The target was a bacterial CENP-V/GFA domain-containing protein. Its binding site combined a stretch of exposed backbone and neighbouring loops with the face of a helix bearing both nonpolar and charged side chains.

Target sequence: MHTLTGACHCGNIHIAIALTQSPDRYAPRACDCDFCRKHGASYLSDPHGSMQLEVRDADFMVKYRHGSQLADFLLCSRCGVLIGVLYQDGNRRYGTVNCAALQQTAALGIPVSVSPRLLAGSEKTARWSALWFPDVVITTAKP

The starting design was a helical minibinder of 63 residues: QKMTAEDANKALNNPKVAKALSKLREQYGLTQAQYDRLVDEFYQSAKKDPKTAEKILDEILAQ

Predicted structure:
């Protein structure tokens, strides 16, 4: 297991991911949709790894949906950093992280361009369950 | 005779994709980058021939 950590700029949202392979065996996925291009986002996940978020003030954690409206783009509204994307399928929460919010990214492989916008809705959700971190844990410091 | 969008969606919505392709990742020692590409290539192929794609998943899982 290889741990990478990160946060938004203001420190409100902290990220910890565990990868099952060394970081150089991953290629971040640069989504070519307009929203993701505007953020310069590339995404990292491992279906056998783990993703945890610690949120200090939930009032500044916001979710944004666009396009097919199937996934939540997770942002810190205090500093504007895109953390990642979440998909809820019943009791299971899948997620992927924006590499711009991570530390220790120099060891990752070269990003590749992807066009998930060309998939139908059910193809998108099936793809996410195959690629993303399963059972993402989100904890808040405030009750 | 003709493959429909519904037939392609059926193959792609099968809970087998992650299980089958992860089994291949382990069997062949794929990098996660190679696995991600395999997932995307699988869905591209399944659009063209969803019945063959589902049959391949069944064969992988039956091993």
């Amino acid at each position: 297991m290889h741990t990478l950590t990160g946060a938004c700029h203001c420190g409100n949202i902290h990220i910890a991911i565990a990868l099952t392979q060394s970081p150089d065996r991953y290629a971040p996925r640069a989504c070519d949709c307009d929203f993701c291009r505007k953020h310069g986002a590339s995404y990292l996940s491992d279906p056998h790894g783990s993703m945890q978020l610690e949120v200090r003030d939930a009032d500044f954690m916001v979710k944004y949906r666009h396009g097919s409206q199937l996934a939540d783009f997770l942002l810190c509204s205090r500093c504007g950093v895109l953390i990642g994307v979440l998909y809820q399928d019943g009791n299971r929460r899948y997620g992927t992280v924006n590499c711009a919010a991570l530390q220790q990214t120099a060891a990752l492989g070269i990003p590749v361009s992807v066009s998930p916008r060309l998939l139908a809705g059910s193809e998108k959700t099936a793809r996410w369950s195959a690629l993303w971190f399963p059972d993402v844990v989100i904890t808040t410091a405030k009750p | 005779q003709k493959m429909t969008a519904e037939d392609a969606n059926k193959a792609l919505n099968n809970p087998k994709v992650a299980k089958a392709l992860s089994k291949l990742r382990e069997q062949y020692g794929l990098t996660q980058a190679q696995y991600d590409r395999l997932v995307d290539e699988f869905y591209q192929s399944a659009k063209k021939d969803p019945k063959t794609a589902e049959k391949i998943l069944d064969e992988i899982l039956a091993q």

Nothing here was measured: all structures and binding outcomes are computational predictions.

In the starting model, the binder's third helix ran across the site, from the target's R25 at one end to the target helix carrying E123, A126, R127, A130 and L131 at the other. From the second helix, the binder's own R25 reached the target's T20, D46 and H48. Each trial made one or more substitutions in the incumbent, the best design up to that point.

The first trial was L12→K/V39→M. The binder's L12, in the first helix, grazed the target's A126, while V39, in the third, rested on the target's A130 and L131. What happened to predicted binding was that it fell sharply. The variant could not be placed on the target with confidence. A longer side chain at 39 may have crowded the target helix, or a charge at 12 may have disturbed the binder's packing.

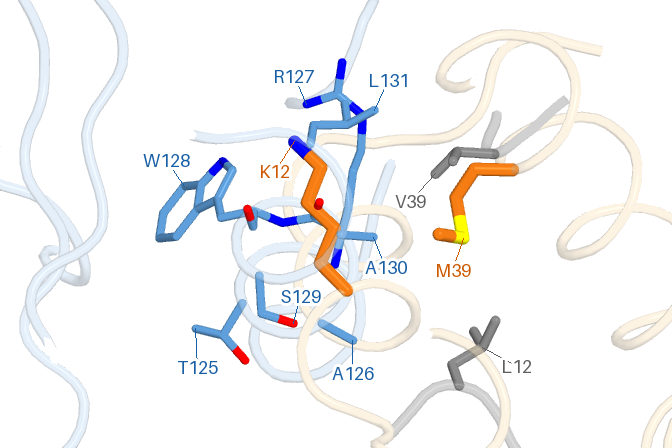
L12→K/V39→M overlaid on the incumbent's pose near target A126, A130 and L131, with old side chains in gray, new ones in orange and target residues in blue. Each close-up shows one of several predicted models, with close polar atoms joined by dashes; the text follows the consensus of the predictions, so the two can differ.

Y43→F removed the hydroxyl from a third-helix tyrosine that lay against the target's A126 and R127. Introducing it gave an improvement in computed binding, and the variant became the incumbent. The phenylalanine kept those partners and added the target's E123, while the binder's Y35 settled against the target's A130. This patch probably suits a plain aromatic ring, since even charged residues offer nonpolar carbon along their side chains.

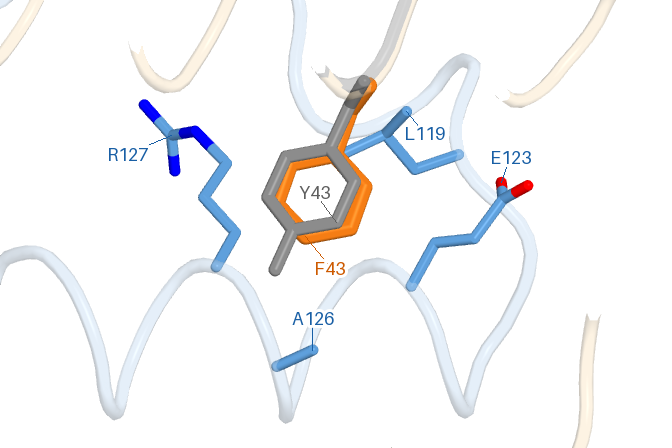
Y43→F beside target L119, E123, A126 and R127.

Next came V17→Y/L21→F/P50→A. V17 and L21 sat in the binder's second helix and P50 in its fourth, none in lasting contact with the target. With these in place, the binder was predicted to outperform the incumbent, and all three were carried forward. Only F21 reached the target, at A130. Elsewhere, the binder's R25, F43 and K48 picked up the target's Q21, L119 and E123 respectively, while its A18, Q32 and K47 gave up contacts. The larger ring may have helped seat the helices, but the credit cannot be divided among the substitutions.

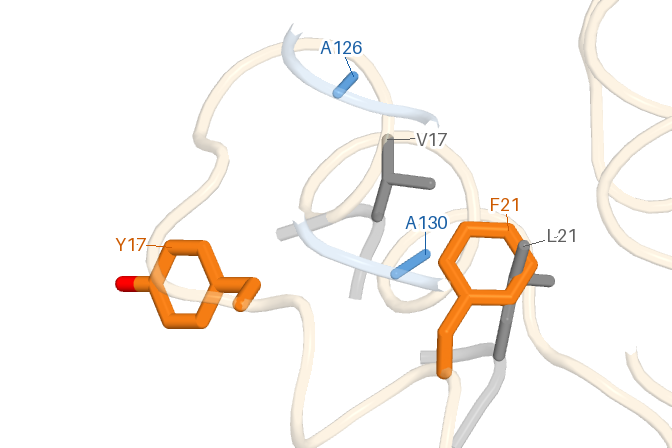
L21→F and V17→Y with target A126 and A130.

A33→V enlarged a residue near the start of the third helix, where alanine made a backbone-to-backbone hydrogen bond with the target's R25 and nestled against its Y26 and A27. Think of this one as a large downgrade to predicted binding. Valine kept the hydrogen bond and A27 but lost Y26, and farther away the binder's F21 and K48 let go of the target's A130 and E123. A branched side chain was probably too bulky where the backbones came so close.

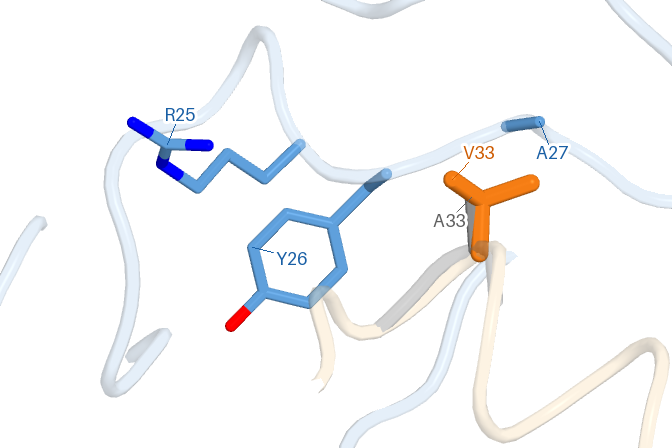
A33→V against target R25, Y26 and A27.

L12→V/F21→I/D40→P spanned three binder helices. L12 had brushed the target's A126, F21 had leaned on its A130, and D40 had formed a salt bridge with its R127. The variant showed far poorer modelled binding, with no dependable placement on the target. Proline is a natural suspect, because it removes the charge and tends to break helices, though it was not tested alone.

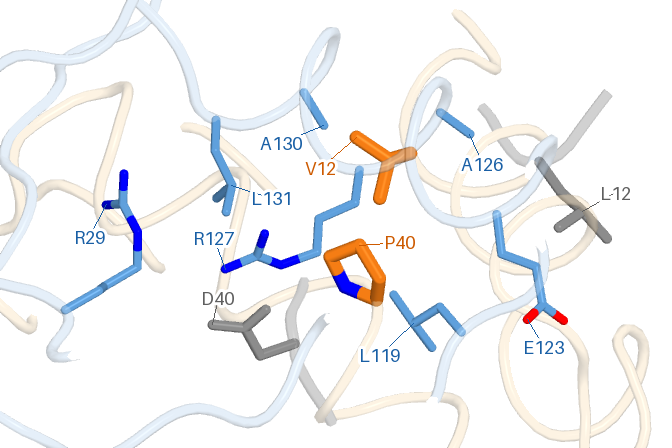
D40→P and L12→V overlaid on the incumbent's pose near target A126, R127 and A130.

V39→Y put an aromatic ring in place of the valine facing the target's A130 and L131. Predicted binding went down steeply. The tyrosine kept both partners and even reached the target's R127, but the binder's F21 and Y35 lost their packing against A130, and D36 lost its packing against L131. The ring seems to have acted as a wedge, gaining contact at its neighbours' expense.

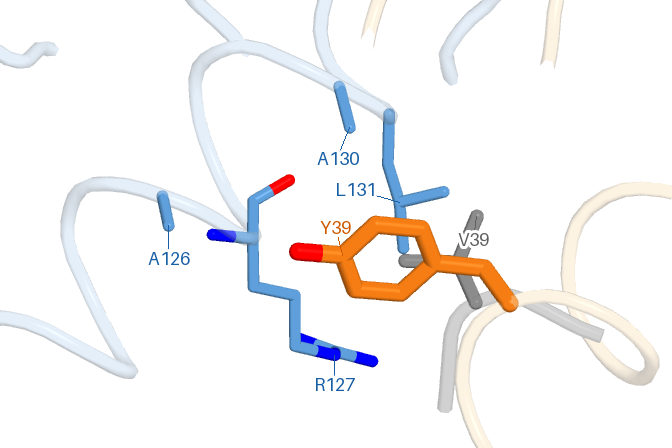
V39→Y facing target R127, A130 and L131.

S22→Q/F43→R/Q44→E followed. The binder's S22, in the second helix, touched the target's H48; F43 lay among the target's L119, E123, A126 and R127; and Q44 skimmed its S115 and L119. Introducing the trio brought a severe decline in computed binding. No reliable complex emerged. Trading a flat, nonpolar ring for a flexible positive charge beside the target's R127 may have been costly, though the other substitutions could have contributed.

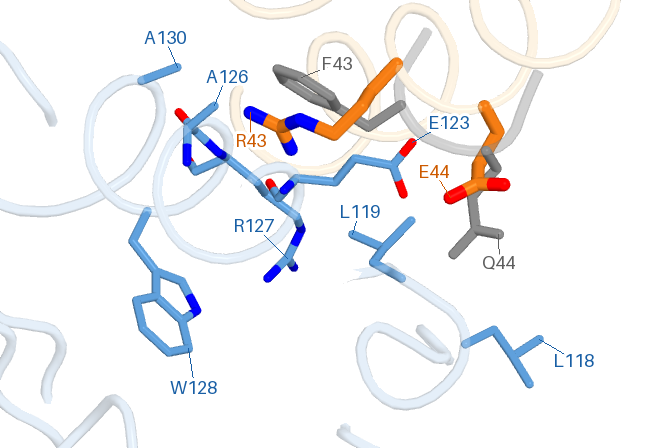
F43→R and Q44→E overlaid on the incumbent's pose near target L119, E123, A126 and R127.

Q32→R changed the glutamine at the start of the third helix, which made backbone hydrogen bonds with the target's Q21 and R25 and lay against its Y26. With arginine in place, the binder was predicted to underperform the incumbent by a wide margin, and its position on the target became uncertain. Arginine has the same backbone atoms, so the trouble probably lay in fitting its longer, charged side chain.

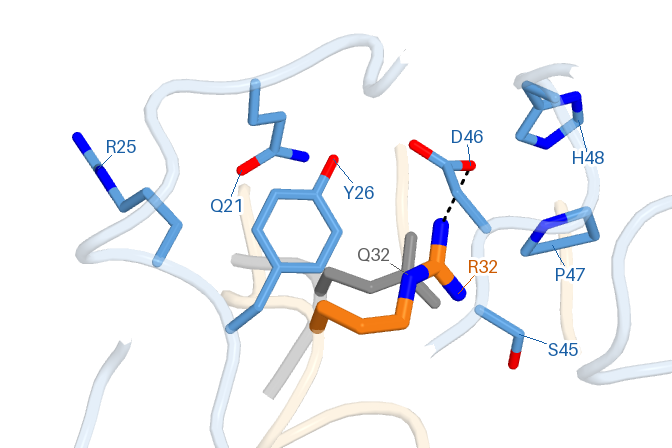
Q32→R among target Q21, R25, Y26 and D46.

T31→E/D36→V added a negative charge in one place and removed one in another. T31, in the loop before the third helix, rested on the target's R25, while D36 formed a salt bridge with the target's R29 and touched its L131. The pair amounted to a major downgrade in expected binding, leaving no trustworthy model of the complex. Any attraction between the new glutamate and the target's R25 apparently could not make up for what threonine and aspartate had supplied.

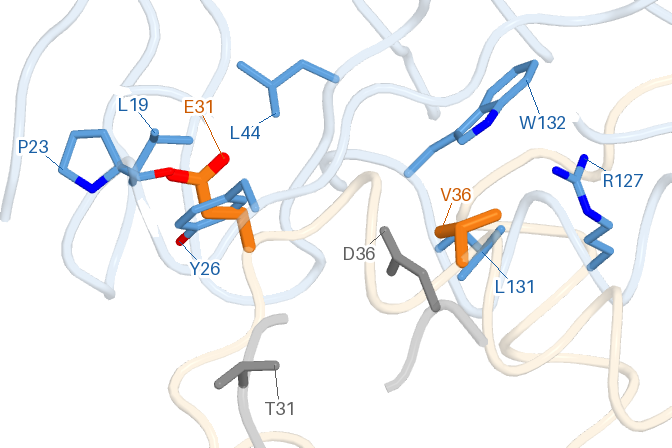
T31→E/D36→V overlaid on the incumbent's pose near target P23, Y26 and L131.

T31→L changed only that loop threonine beside the target's R25. The variant showed much poorer predicted binding. Leucine still touched the same arginine, but the binder's own R25 lost its hydrogen bond to the target's T20, its packing against Q21 and its salt bridge with D46. Threonine just ahead of a helix often caps it by hydrogen bonding to the backbone, so losing such a cap may have unsettled this end of the interface.

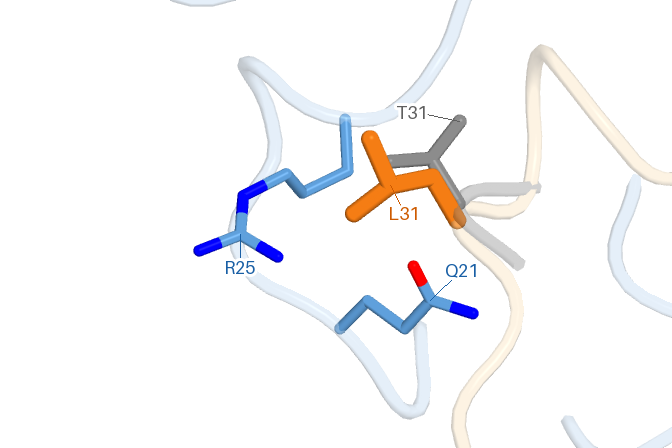
T31→L next to target Q21 and R25.

F43→M offered a flexible nonpolar chain in place of the ring that met the target's L119, E123, A126 and R127. What happened to modelled binding was a steep drop. Methionine made only glancing contact with those residues, the binder shifted, and its F21 and K48 parted from the target's A130 and E123. Nonpolar character alone was apparently insufficient, and the breadth and rigidity of the ring probably mattered too.

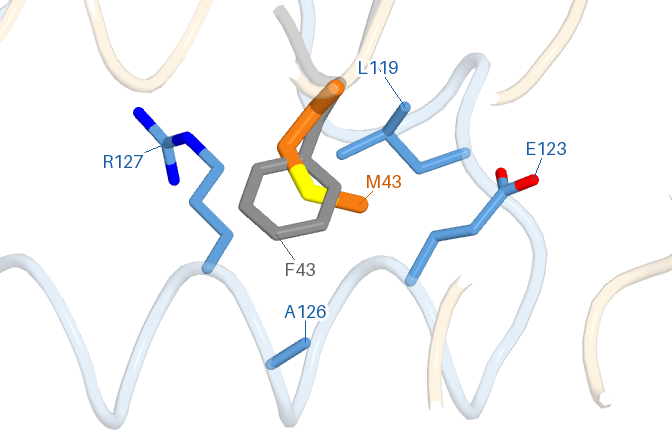
F43→M beside target L119, E123, A126 and R127.

S22→K lengthened the second-helix residue next to the target's H48 and gave it a positive charge. Introducing it produced a decline in predicted binding. Lysine still touched H48, while the binder's F43 lost the target's L119. The local contacts do not explain the result.

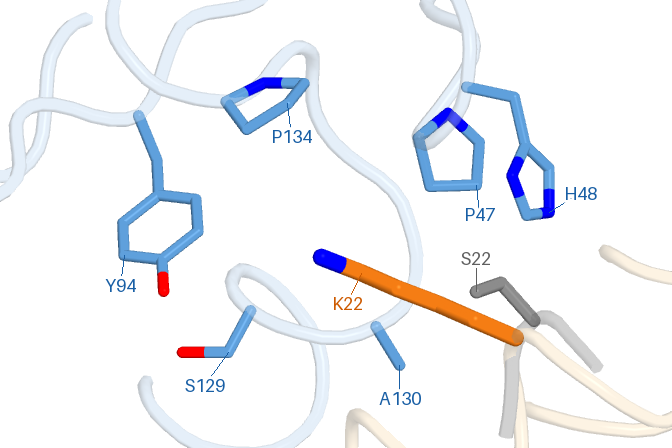
S22→K near target P47, H48 and A130.

Q44→A/A46→K altered the far end of the third helix and the loop beyond it. Q44 had only skimmed the target's S115 and L119, and A46 had no lasting partner on the target. With both in place, the binder outperformed the incumbent in the predictions and replaced it. A44 just brushed L119, and K46 made no regular contact. The binder's A18 and Q32 regained the target's A130 and D46, while its F21, R25 and Y35 each lost some packing. These exchanges offer no clear explanation, although alanine's preference for helices may have helped.

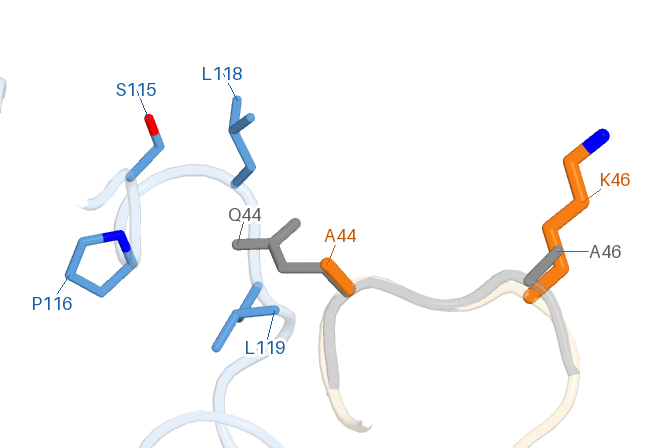
Q44→A/A46→K with target S115, L118 and L119.

F21→G stripped the side chain from a second-helix position that by now only grazed the target's A130. Think of it as a downgrade to computed binding. Glycine had no lasting contact with the target, and although the binder's S22, R25 and V39 gained contacts, its Q32 and Y35 lost the target's D46 and P47. The ring may have been supporting the binder's own fold, which flexible glycine would do poorly.

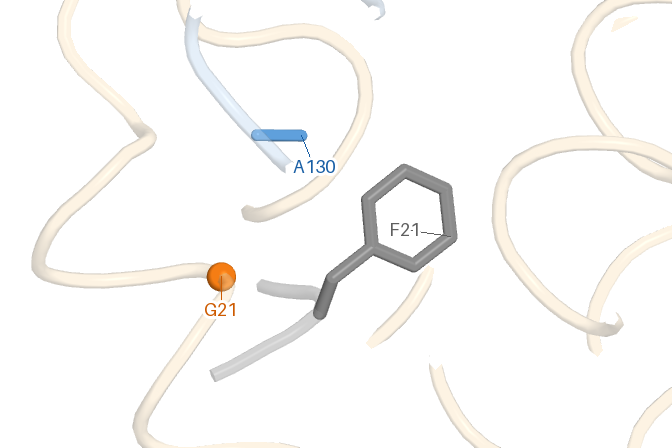
F21→G opposite target A130.

In L12→I/F21→L/D36→H, the binder's L12 had by then no regular target contact, F21 grazed the target's A130, and D36 paired with its R29 while touching L131. The variant showed far poorer predicted binding. Neither I12 nor L21 engaged the target. H36 lay against R29 and L131 without a salt bridge, and the binder's R25 lost its own bridge to the target's D46. Weaker charge pairing is a plausible cause, though histidine's share was not isolated.

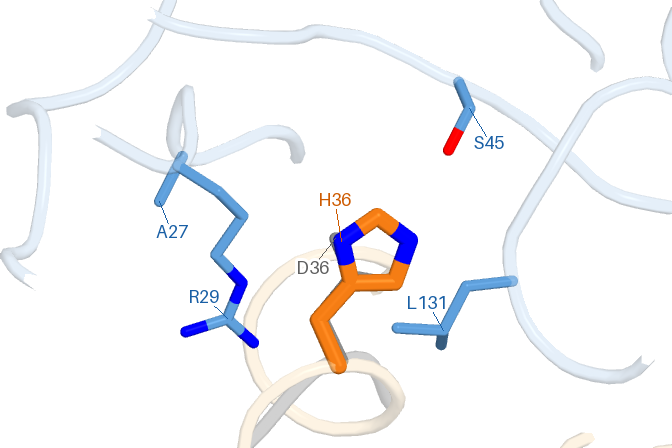
D36→H near target A27, R29 and L131.

A33→L/D36→W/F43→R ran along the third helix, replacing the alanine against the target's Y26 and A27, the aspartate paired with its R29, and the ring beside its A126 and R127. Expected binding went down drastically, and no convincing bound arrangement was found. Crowding at 33, lost charge pairing at 36 and lost aromatic packing at 43 could each have played a part.

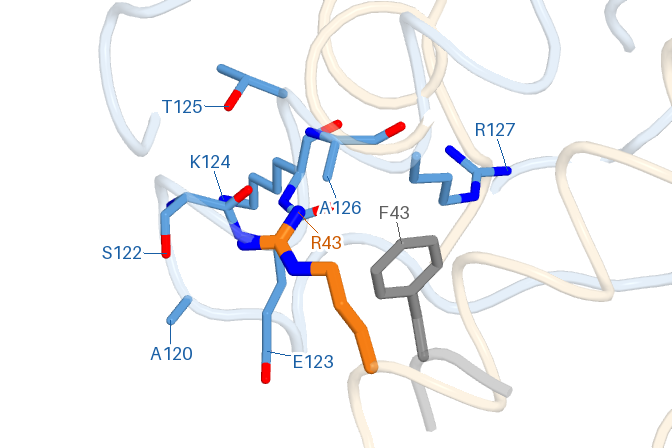
F43→R overlaid on the incumbent's pose near target E123, A126 and R127.

Another trial combined F21→N/Q32→R/D36→L. F21 lightly touched the target's A130, Q32 hydrogen bonded to its Q21 and R25 while resting on Y26 and D46, and D36 held its R29 and L131. Introducing these gave a large decline in predicted binding, with no credible placement on the target. Q32→R had done as much alone, so the trial said little about the other substitutions.

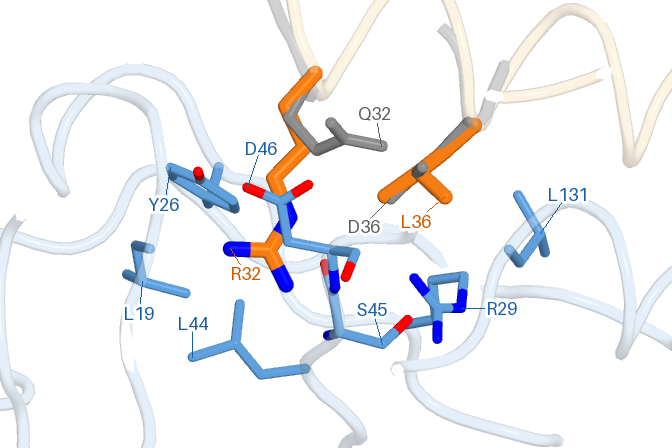
Q32→R and D36→L overlaid on the incumbent's pose near target Y26, R29, D46 and L131.

K10→R/L12→I/D36→K made conservative swaps at first-helix positions without lasting target contact, and reversed the charge of the aspartate paired with the target's R29. With these in place, the binder was predicted to fall far short of the incumbent, and its bound position could not be established. Repulsion between the new lysine and R29 is the likeliest reading, though the first-helix substitutions cannot be ruled out.

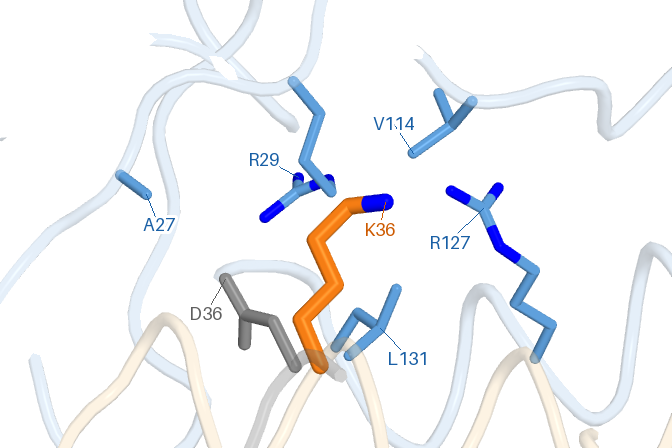
D36→K overlaid on the incumbent's pose near target R29, R127 and L131.

The best design overall carried V17→Y/L21→F/Y43→F/Q44→A/A46→K/P50→A. It was predicted to bind far better than the starting design, and its interface was modelled with confidence.

Final sequence: QKMTAEDANKALNNPKYAKAFSKLREQYGLTQAQYDRLVDEFFASKKKDAKTAEKILDEILAQ

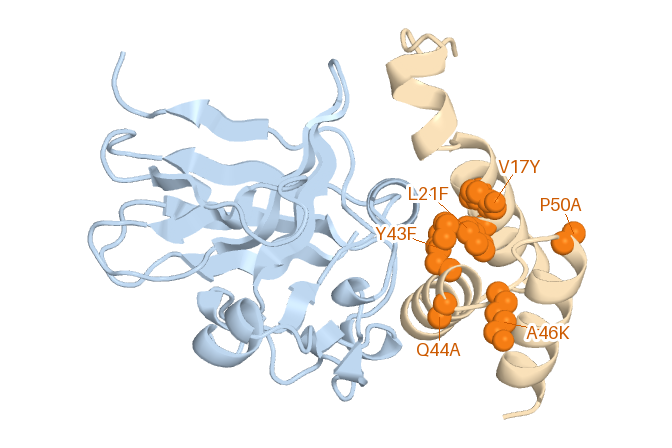
The whole final complex, with the target in pale blue, the binder in pale orange and the side chains that differ from the start as orange spheres.

The predictions favored a binder whose third helix carried the interface and began snugly against the target's backbone. That meant threonine at binder position 31, glutamine at 32 and a small alanine at 33, with the latter two hydrogen bonding to the backbone of the target's R25. Farther along, Y35 and a compact V39 covered the target's A130 and L131, and phenylalanine at 43 suited the patch formed by the target's L119, E123, A126 and R127 better than tyrosine or methionine did.

Around that packing, the favored design matched charges: binder D36 with target R29, binder D40 with target R127, binder R25 with target D46, and binder K48 with target E123. Every variant that gave up D36 or D40 was predicted to bind far worse, although each carried other substitutions too. The predictions also argued against leucine at binder position 31, arginine at 32, extra bulk at 33 or 39, lysine at 22 and glycine at 21. They favored keeping the close-fitting centre intact, presenting a plain aromatic ring to the target helix, and making further changes around the edges.